# Designing a minibinder against a response regulator receiver domain

The site considered here poses a problem of mixed chemistry. A helix and neighbouring loops expose small and hydrophobic residues among acidic and basic side chains, so a binder must cover a nonpolar surface while accommodating the charges and backbone groups around it. The target is a response regulator receiver domain-containing protein from *Pseudoxanthomonas* sp. 3HH-4, and the binder has 64 residues. Every structure and outcome below reflects a computational prediction of the interface, not a laboratory measurement.

Target sequence: MMAAKTFDGAVLEDPMLRADYGIVLIEDDQGLREALERVLRSSGYDVVALGSGEELQLLLGNTGFPSSCRCVICDVRLPGIGGFELRRRAAELAPLPPWIYISAFDDVTTRRQVEREGADFLQKPFPGKTLLALVASHSPPGRT

Starting binder: MSEKLKKVKEKIEKSKLYPYIEIIDEVNYYILLKYRGDEAYIYKSGDKVVFGIDEDSELYKELQ

Here is the predicted structure of the unmutated complex.
């Protein structure tokens, strides 16, 4: 039985039990994951950074994304559950926040799939300012 | 900080561009900085160093 019922939706000491966050980042490369997390946090975003699609499934449980979640930044190529499959599974659970794919590869097949989903795409490597501009374009809940 | 990132940091510190750079954070796997106000990062991926820097910038070209 999950302990989530015993707190008011704040899990500040365990990122895998958090019920409230602004951005989810899924990236298996530790260097990139930590760099992007720091870029986002330095701009004031509340980030949950994950190393795998399996960790996202654990984070979401059976309830999906909180309303505070402004967007998901997701590597297309992940070991295990790939980025496109991960989004499909998340969509079966609940409505999705805006989705930004990141990928080292810029082939036609990848571009077409991203377009079909109406998602955003950044080819790695990308400047920090480019990511921040894209994230900011997805207006967070509660901003006026 | 890894030896590869240390070498990149030394190159930054010796660069004519250094007056326009503010180092925000540096740890074993990445350097976060601002260059002329724009956020940029440099990270270690396996044995490679990768530059999250505008490829048209003078800084990107100097670090190549």
């Amino acid at each position: 039985m999950m302990a989530a019922k015993t707190f008011d939706g704040a899990v500040l000491e365990d990122p895998m039990l958090r019920a409230d966050y602004g951005i989810v980042l899924i990236e298996d490369d530790q260097g990139l994951r930590e760099a992007l997390e720091r870029v986002l946090r330095s701009s004031g975003y509340d980030v949950v950074a994950l190393g795998s699609g399996e960790e996202l499934q654990l984070l979401l449980g059976n309830t999906g994304f909180p309303s505070s979640c402004r967007c998901v930044i997701c590597d297309v190529r992940l070991p295990g559950i790939g980025g496109f499959e991960l989004r499909r599974r998340a969509a079966e659970l609940a409505p999705l926040p805006p989705w930004i794919y990141i990928s080292a590869f810029d082939d036609v097949t990848t571009r077409r799939q991203v377009e079909r989903e109406g998602a955003d795409f950044l080819q790695k490597p990308f400047p920090g300012k480019t990511l921040l501009a894209l994230v900011a374009s997805h207006s967070p809940p509660g901003r006026t | 900080m890894s030896e590869k990132l240390k070498k990149v940091k030394e190159k930054i510190e010796k660069s004519k561009l250094y007056p326009y750079i503010e180092i925000i954070d540096e740890v074993n796997y990445y350097i976060l900085l601002k260059y002329r106000g724009d956020e940029a990062y440099i990270y270690k991926s396996g044995d490679k160093v990768v530059f999250g820097i505008d490829e048209d910038s003078e800084l990107y070209k100097e670090l190549q």

The binder initially meets the target mainly through its β-strands. Each round edits the best design so far, called the reference, and is compared with it. All edits are in the binder.

## 1. D54M

Binder D54, in a loop, forms a salt bridge with target K129. D54M probably leaves the binder holding the target less tightly, and the reference stands. Methionine packs against target P127 and K129, but this nonpolar contact apparently fails to repay the lost charge pair.

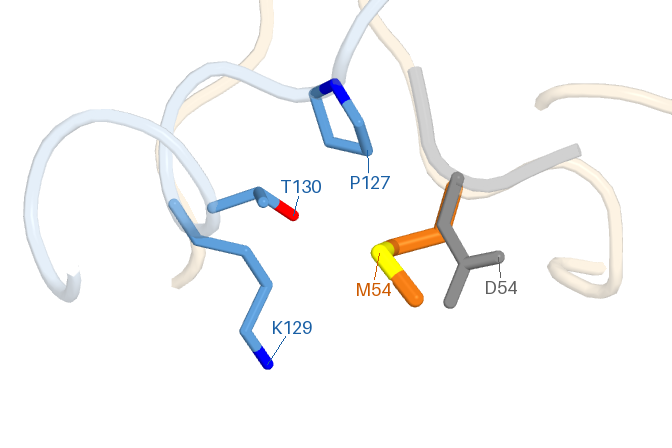
D54M beside target P127, K129 and T130, with the old side chain gray, the new one orange and target residues blue. In every panel, a dashed line is a polar contact in that particular model; the text goes by what most predictions agree on, which may be fewer bonds.

## 2. I24T/G52W

Binder I24, in the first strand, grazes target R38, while G52, in the fourth, lies lightly against target F126, P127 and G128. I24T/G52W makes the predicted hold far looser and is discarded. No reliable complex emerges. Tryptophan may not fit where glycine approaches the target loop, although the effect of I24T cannot be separated.

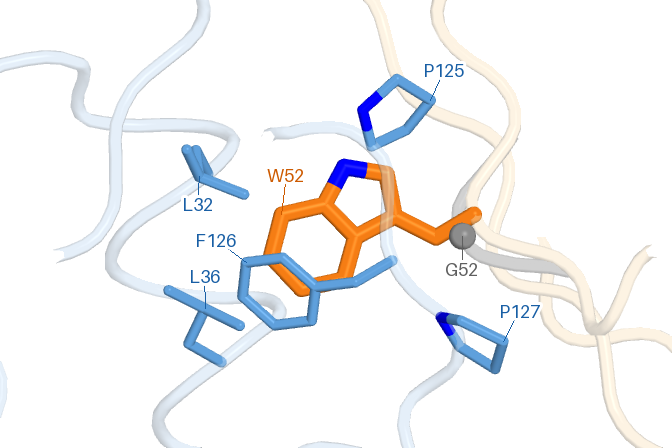
G52W with target L32, L36, P125, F126 and P127.

## 3. Y43M

Binder Y43, in the third strand, rests on target G31 and L32. The Y43M variant is predicted to perform far worse than the reference and is dropped. Its placement on the target becomes uncertain. Glycine leaves a flat patch on the helix, which a rigid ring plausibly covers better than a flexible chain.

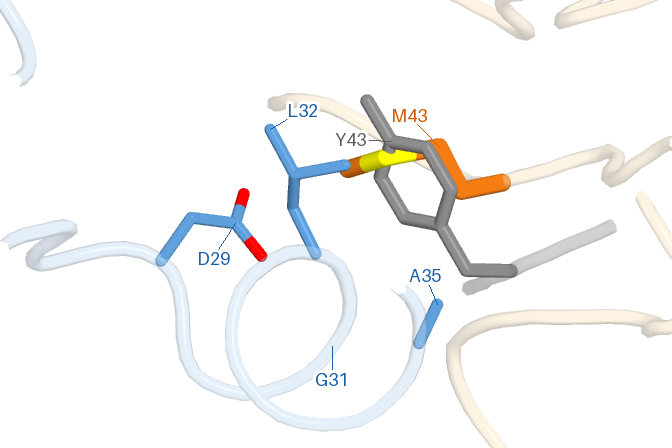
Y43M with target D29, G31, L32 and A35.

## 4. E39A/E55K

Binder E39, in the third strand, hydrogen-bonds to target S42, packs against L32's more distant hydrophobic neighbour, target L132, and makes backbone hydrogen bonds with target G128 and K129. Binder E55, in a loop, has no persistent contact. Set against the reference, E39A/E55K shows superior predicted binding and becomes the new reference.

Alanine retains the backbone bonds and packs on target G128, giving up the other contacts, while K55 still finds no steady partner. A methyl group may suit this close approach better than a carboxylate, but neither edit is tested alone.

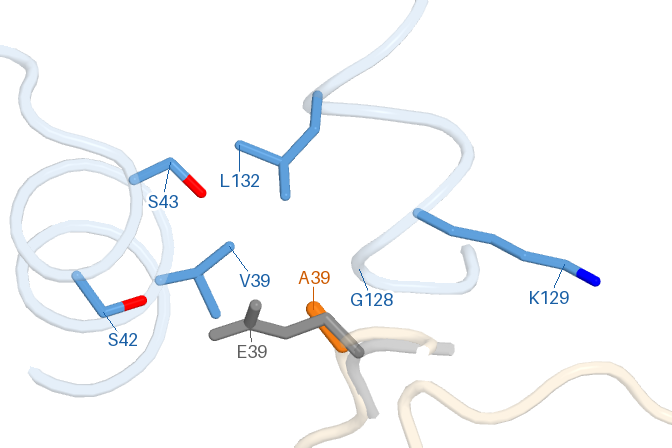
E39A with target V39, S42, S43, G128, K129 and L132.

## 5. L32F/F51L

Binder L32, in the second strand, packs against target R38 and V39, and F51, in the fourth, only brushes target P125. L32F/F51L tightens the modelled grip, and both edits are carried forward. Binder F32 keeps the leucine's contacts and also reaches target S42, whereas L51 remains marginal. Broader coverage of the helix is a plausible explanation, though the gain belongs to the pair.

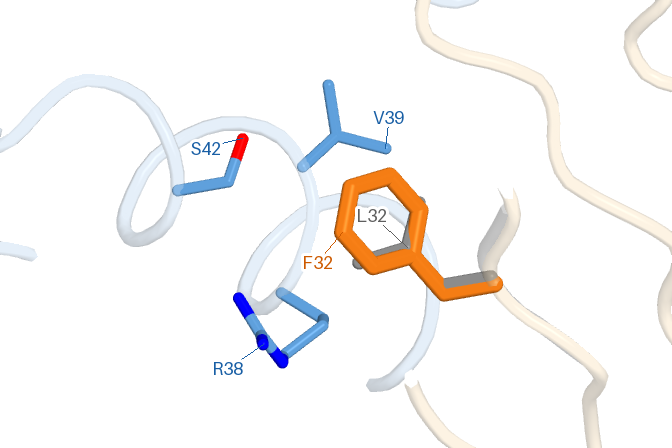
L32F with target R38, V39 and S42.

## 6. A39G

Binder A39 packs on target G128 and bonds through its backbone to G128 and K129. A39G probably leaves binding much weaker and is rejected. The variant has no dependable bound arrangement. Glycine removes the methyl contact and frees the backbone, which may destabilize the strand geometry that those hydrogen bonds require.

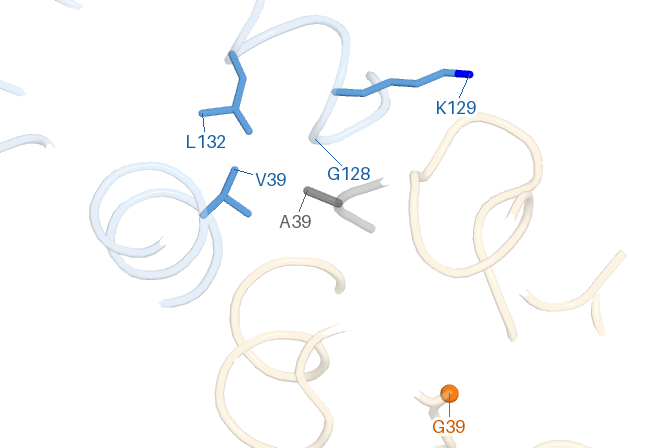
A39G, laid onto the earlier design's pose, with target V39, G128, K129 and L132.

## 7. Y30H/L51F

Binder Y30, in the second strand, lies across target E34, A35 and R38, and L51 skims target P125. Y30H/L51F loosens the predicted hold considerably, so the reference is retained.

Histidine packs only on target G31, and F51 stays peripheral. Target R38 loses binder D25, pairing instead with binder E22 and packing against I24. Binder K34 gains a bond to the backbone of target S42, while binder D38 no longer packs on target K129. These changes suggest a shifted interface, to which either edit could contribute.

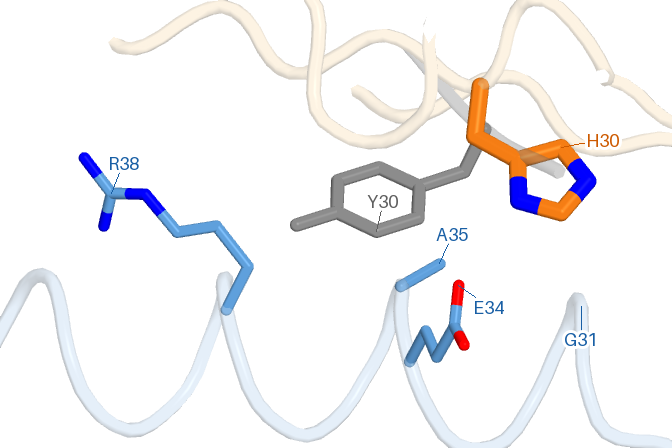
Y30H with target G31, E34, A35 and R38.

## 8. L51I/D54E

Binder L51 is at the fringe of target P125, and D54 both packs against target K129 and forms a salt bridge with it. In the prediction, L51I/D54E performs far worse than the reference and is set aside. I51 remains marginal, and E54 touches target P127 and K129 without forming the bridge. The extra methylene may misplace the carboxylate, though the branched isoleucine could also disturb the binder's own packing.

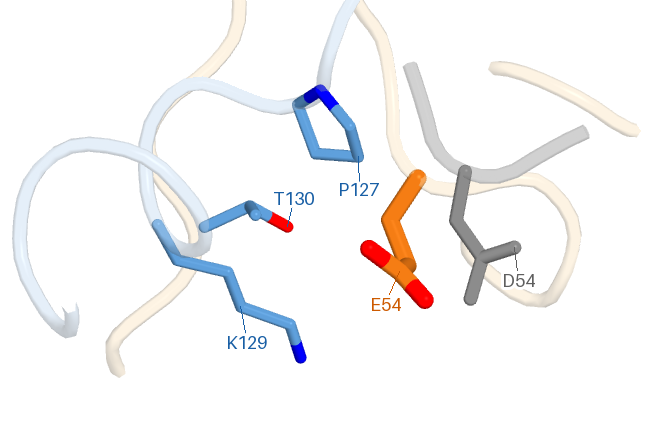
D54E with target P127, K129 and T130.

## 9. V27N

Binder V27, in the first strand, makes no lasting contact with the target. The computed binding of V27N proves superior, and this variant becomes the reference. Asparagine hydrogen-bonds to target E34. Its neutral amide can donate to the carboxylate as valine cannot, which probably accounts for the gain.

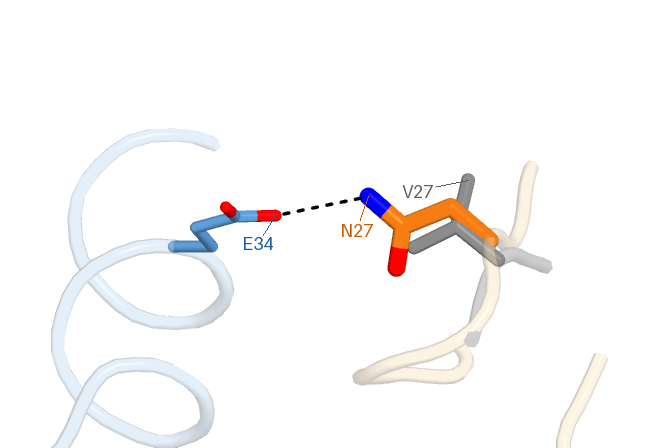
V27N with target E34.

## 10. Y43L

Binder Y43 covers target G31 and L32. Y43L loosens the predicted grip and is not kept. Leucine touches the same residues, and binder G52 gains a backbone bond with target G128. However, binder N27 and S45 lose their bonds to target E34 and D29, and binder Y41 loses contact with target V39. Together with Y43M, this suggests that the tyrosine helps to seat the sheet in a way that hydrophobicity alone does not.

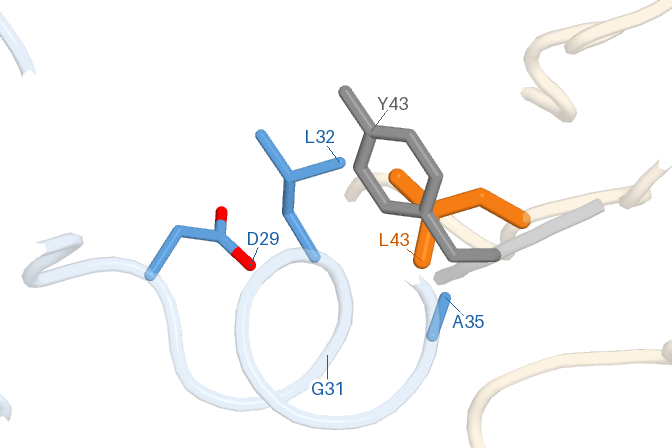
Y43L with target D29, G31, L32 and A35.

## 11. S45L

Binder S45, in the third strand, hydrogen-bonds to target D29. S45L probably leaves binding about as tight as before, and the reference is unchanged. Leucine makes only glancing contact with D29, while binder G52 gains a backbone bond with target G128. The serine's bond thus seems either dispensable or compensated.

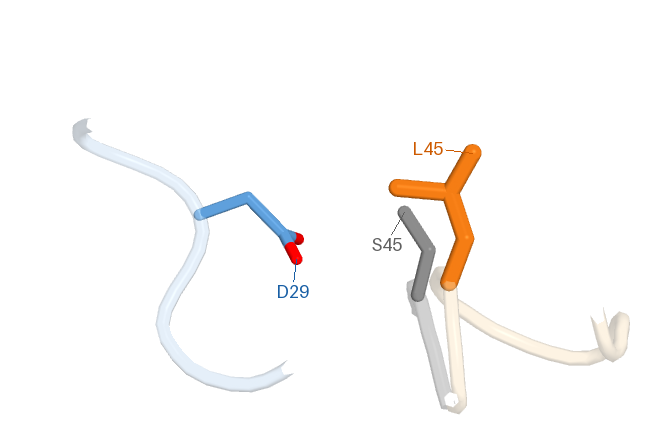
S45L with target D29.

## 12. Y29L/Y30F

Binder Y29, in a loop, packs on target Q30 and G31, and binder Y30 spans target E34, A35 and R38. Y29L/Y30F leaves the modelled hold far looser and is discarded.

Leucine makes no steady contact, and phenylalanine keeps target E34 and A35 but loses R38. As in round 7, that arginine moves from binder D25 to E22 and I24, and binder K34 bonds to the backbone of target S42. The bond from binder N27 also disappears. The tyrosines may jointly fix this edge of the interface, but their shares are unresolved.

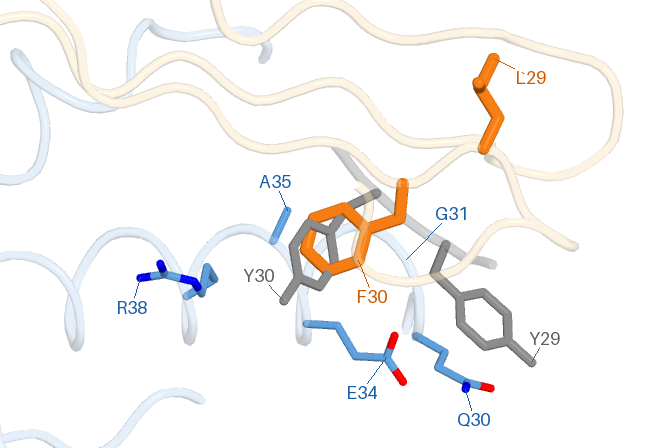
Y29L/Y30F with target Q30, G31, E34, A35 and R38.

## 13. K44V/G52L

Binder K44, in the third strand, lightly touches target D29 and G31, and G52 borders target F126 to G128. K44V/G52L is expected to perform far worse than the reference and is rejected. No convincing complex is obtained. The parallel with round 2 suggests little room at binder position 52, although both rounds include a second edit.

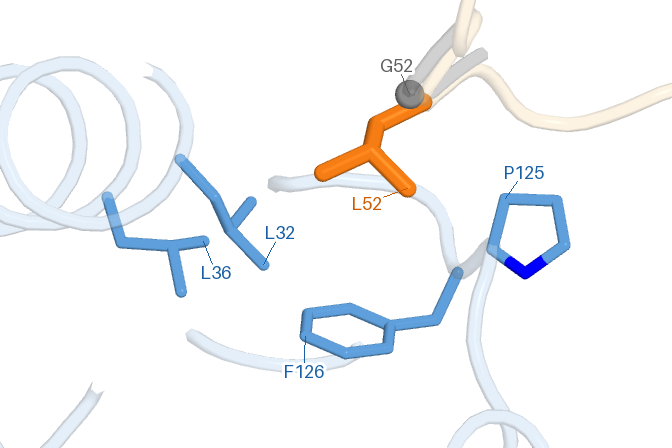
G52L with target L32, L36, P125 and F126.

## 14. Y29F/Y41D

Binder Y29 contacts target Q30 and G31. Binder Y41, in the third strand, nestles among target L32, A35, L36, V39 and G128 and hydrogen-bonds to the backbone of target F126. Predicted binding of Y29F/Y41D is greatly inferior, and the pair is dropped. The binder cannot be placed with confidence. Exchanging a large ring for a short, charged side chain in a hydrophobic pocket is the likelier cause, though Y29F is not isolated.

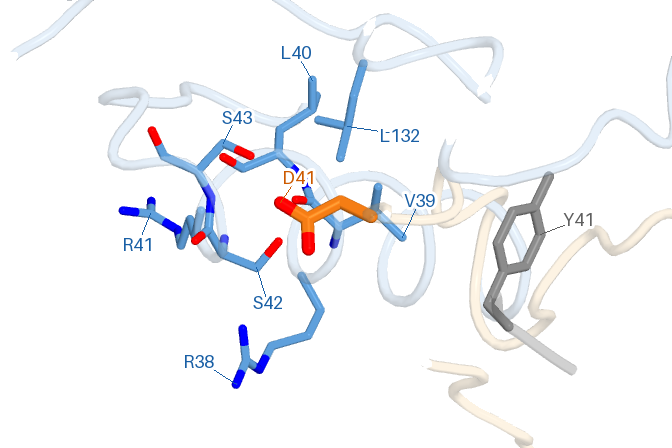
Y41D, laid onto the earlier design's pose, with target R38, V39, L40, R41, S42, S43 and L132.

## 15. N27E

Binder N27 hydrogen-bonds to target E34. N27E sharply loosens the predicted grip, so asparagine stays. Glutamate finds no stable partner, and binder D25 leaves target R38 to lie near the like-charged target E34. Binder E22 and I24 take over at R38, and binder Y29 loses target Q30. Repulsion from E34 may drive this shift, which would explain why glutamate seems more damaging than the original valine.

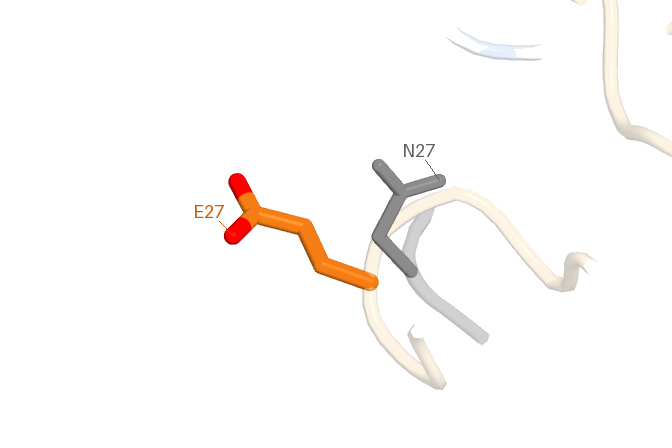
N27E, with the old binder laid onto the new pose and no target residue close enough to be drawn.

## 16. Y30H

Binder Y30 packs against target E34, A35 and R38. Y30H on its own probably weakens binding and is not adopted. Histidine keeps E34 and A35 but loses R38, as phenylalanine did, suggesting that the full reach of tyrosine matters. The penalty is smaller than in round 7, which included L51F and used a reference lacking N27.

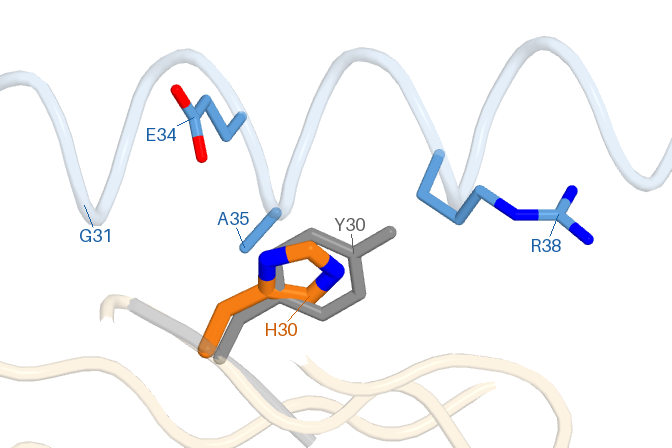
Y30H with target G31, E34, A35 and R38.

## 17. Y29H

Binder Y29 rests against target Q30 and G31. Y29H leaves the predicted hold essentially as it was, and the reference keeps its tyrosine. Histidine retains Q30, loses G31 and hydrogen-bonds to target E34. The new polar contact may offset the reduced packing.

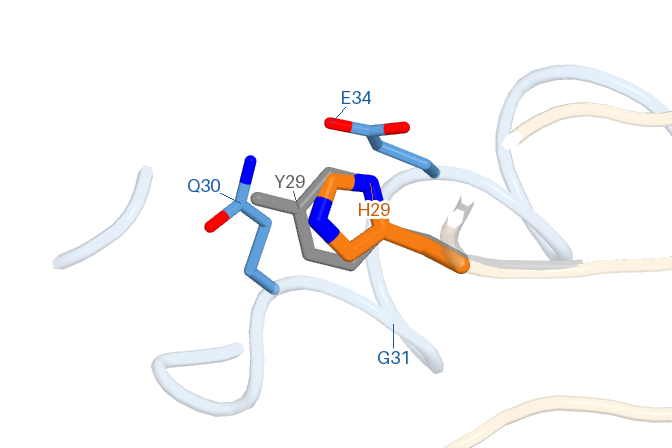
Y29H with target Q30, G31 and E34.

## 18. S45A/I53F

Binder S45 bonds to target D29, and I53, in a loop, grazes target P127. S45A/I53F is predicted to perform worse than the reference and is rejected.

A45 has only slight contact with D29, as does F53 with target F126 and P127. Binder G52 gains a backbone bond with target G128, but binder A39 loses its bond and packing there, and D54 stops packing on target K129. Because S45L was tolerated, suspicion falls on the bulkier F53, although this remains an inference.

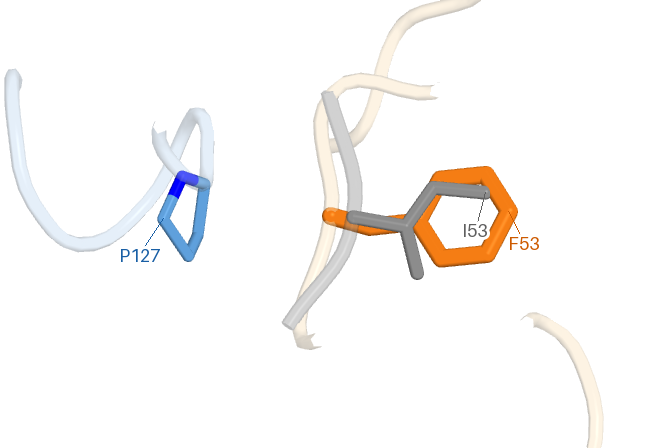
I53F with target P127.

## The resulting design and the demands of the site

The best design is that of round 9, carrying V27N/L32F/E39A/F51L/E55K. Its interface is modelled with confidence, and its predicted binding is far better than that of the starting binder.

Final binder: MSEKLKKVKEKIEKSKLYPYIEIIDENNYYIFLKYRGDAAYIYKSGDKVVLGIDKDSELYKELQ

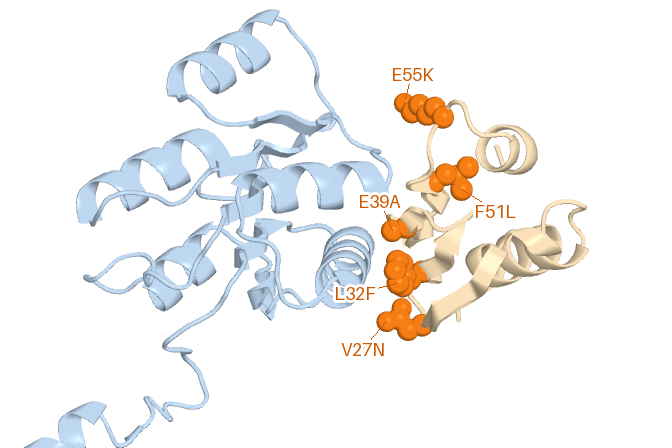
The whole final complex, with the target pale blue, the binder pale orange and side chains that differ from the start shown as orange spheres.

The predictions favor aromatic coverage of the target helix. Binder Y41 fills the hydrophobic pocket and bonds to the backbone of target F126, Y43 covers target G31 and L32, and Y30 reaches across to target R38. Binder F32, introduced together with L51, extends this surface to target S42.

Against the target's loop and the start of the following helix, the predictions favor small residues: alanine at binder position 39, supporting backbone bonds with target G128 and K129, and probably glycine at 52. At the rim they favor matched polar partners, with binder D25 facing target R38, binder D38 and D54 facing target K129, and the neutral donor N27 facing target E34. Binder position 29 tolerates histidine, and position 45 tolerates leucine.

The predictions disfavor an acid at binder position 27, glycine at 39, aliphatic replacements at 43 and histidine at 30. Paired edits also caution against charge at 41 and bulk at 52, and both variants that lose the salt bridge from position 54 are predicted to bind more weakly.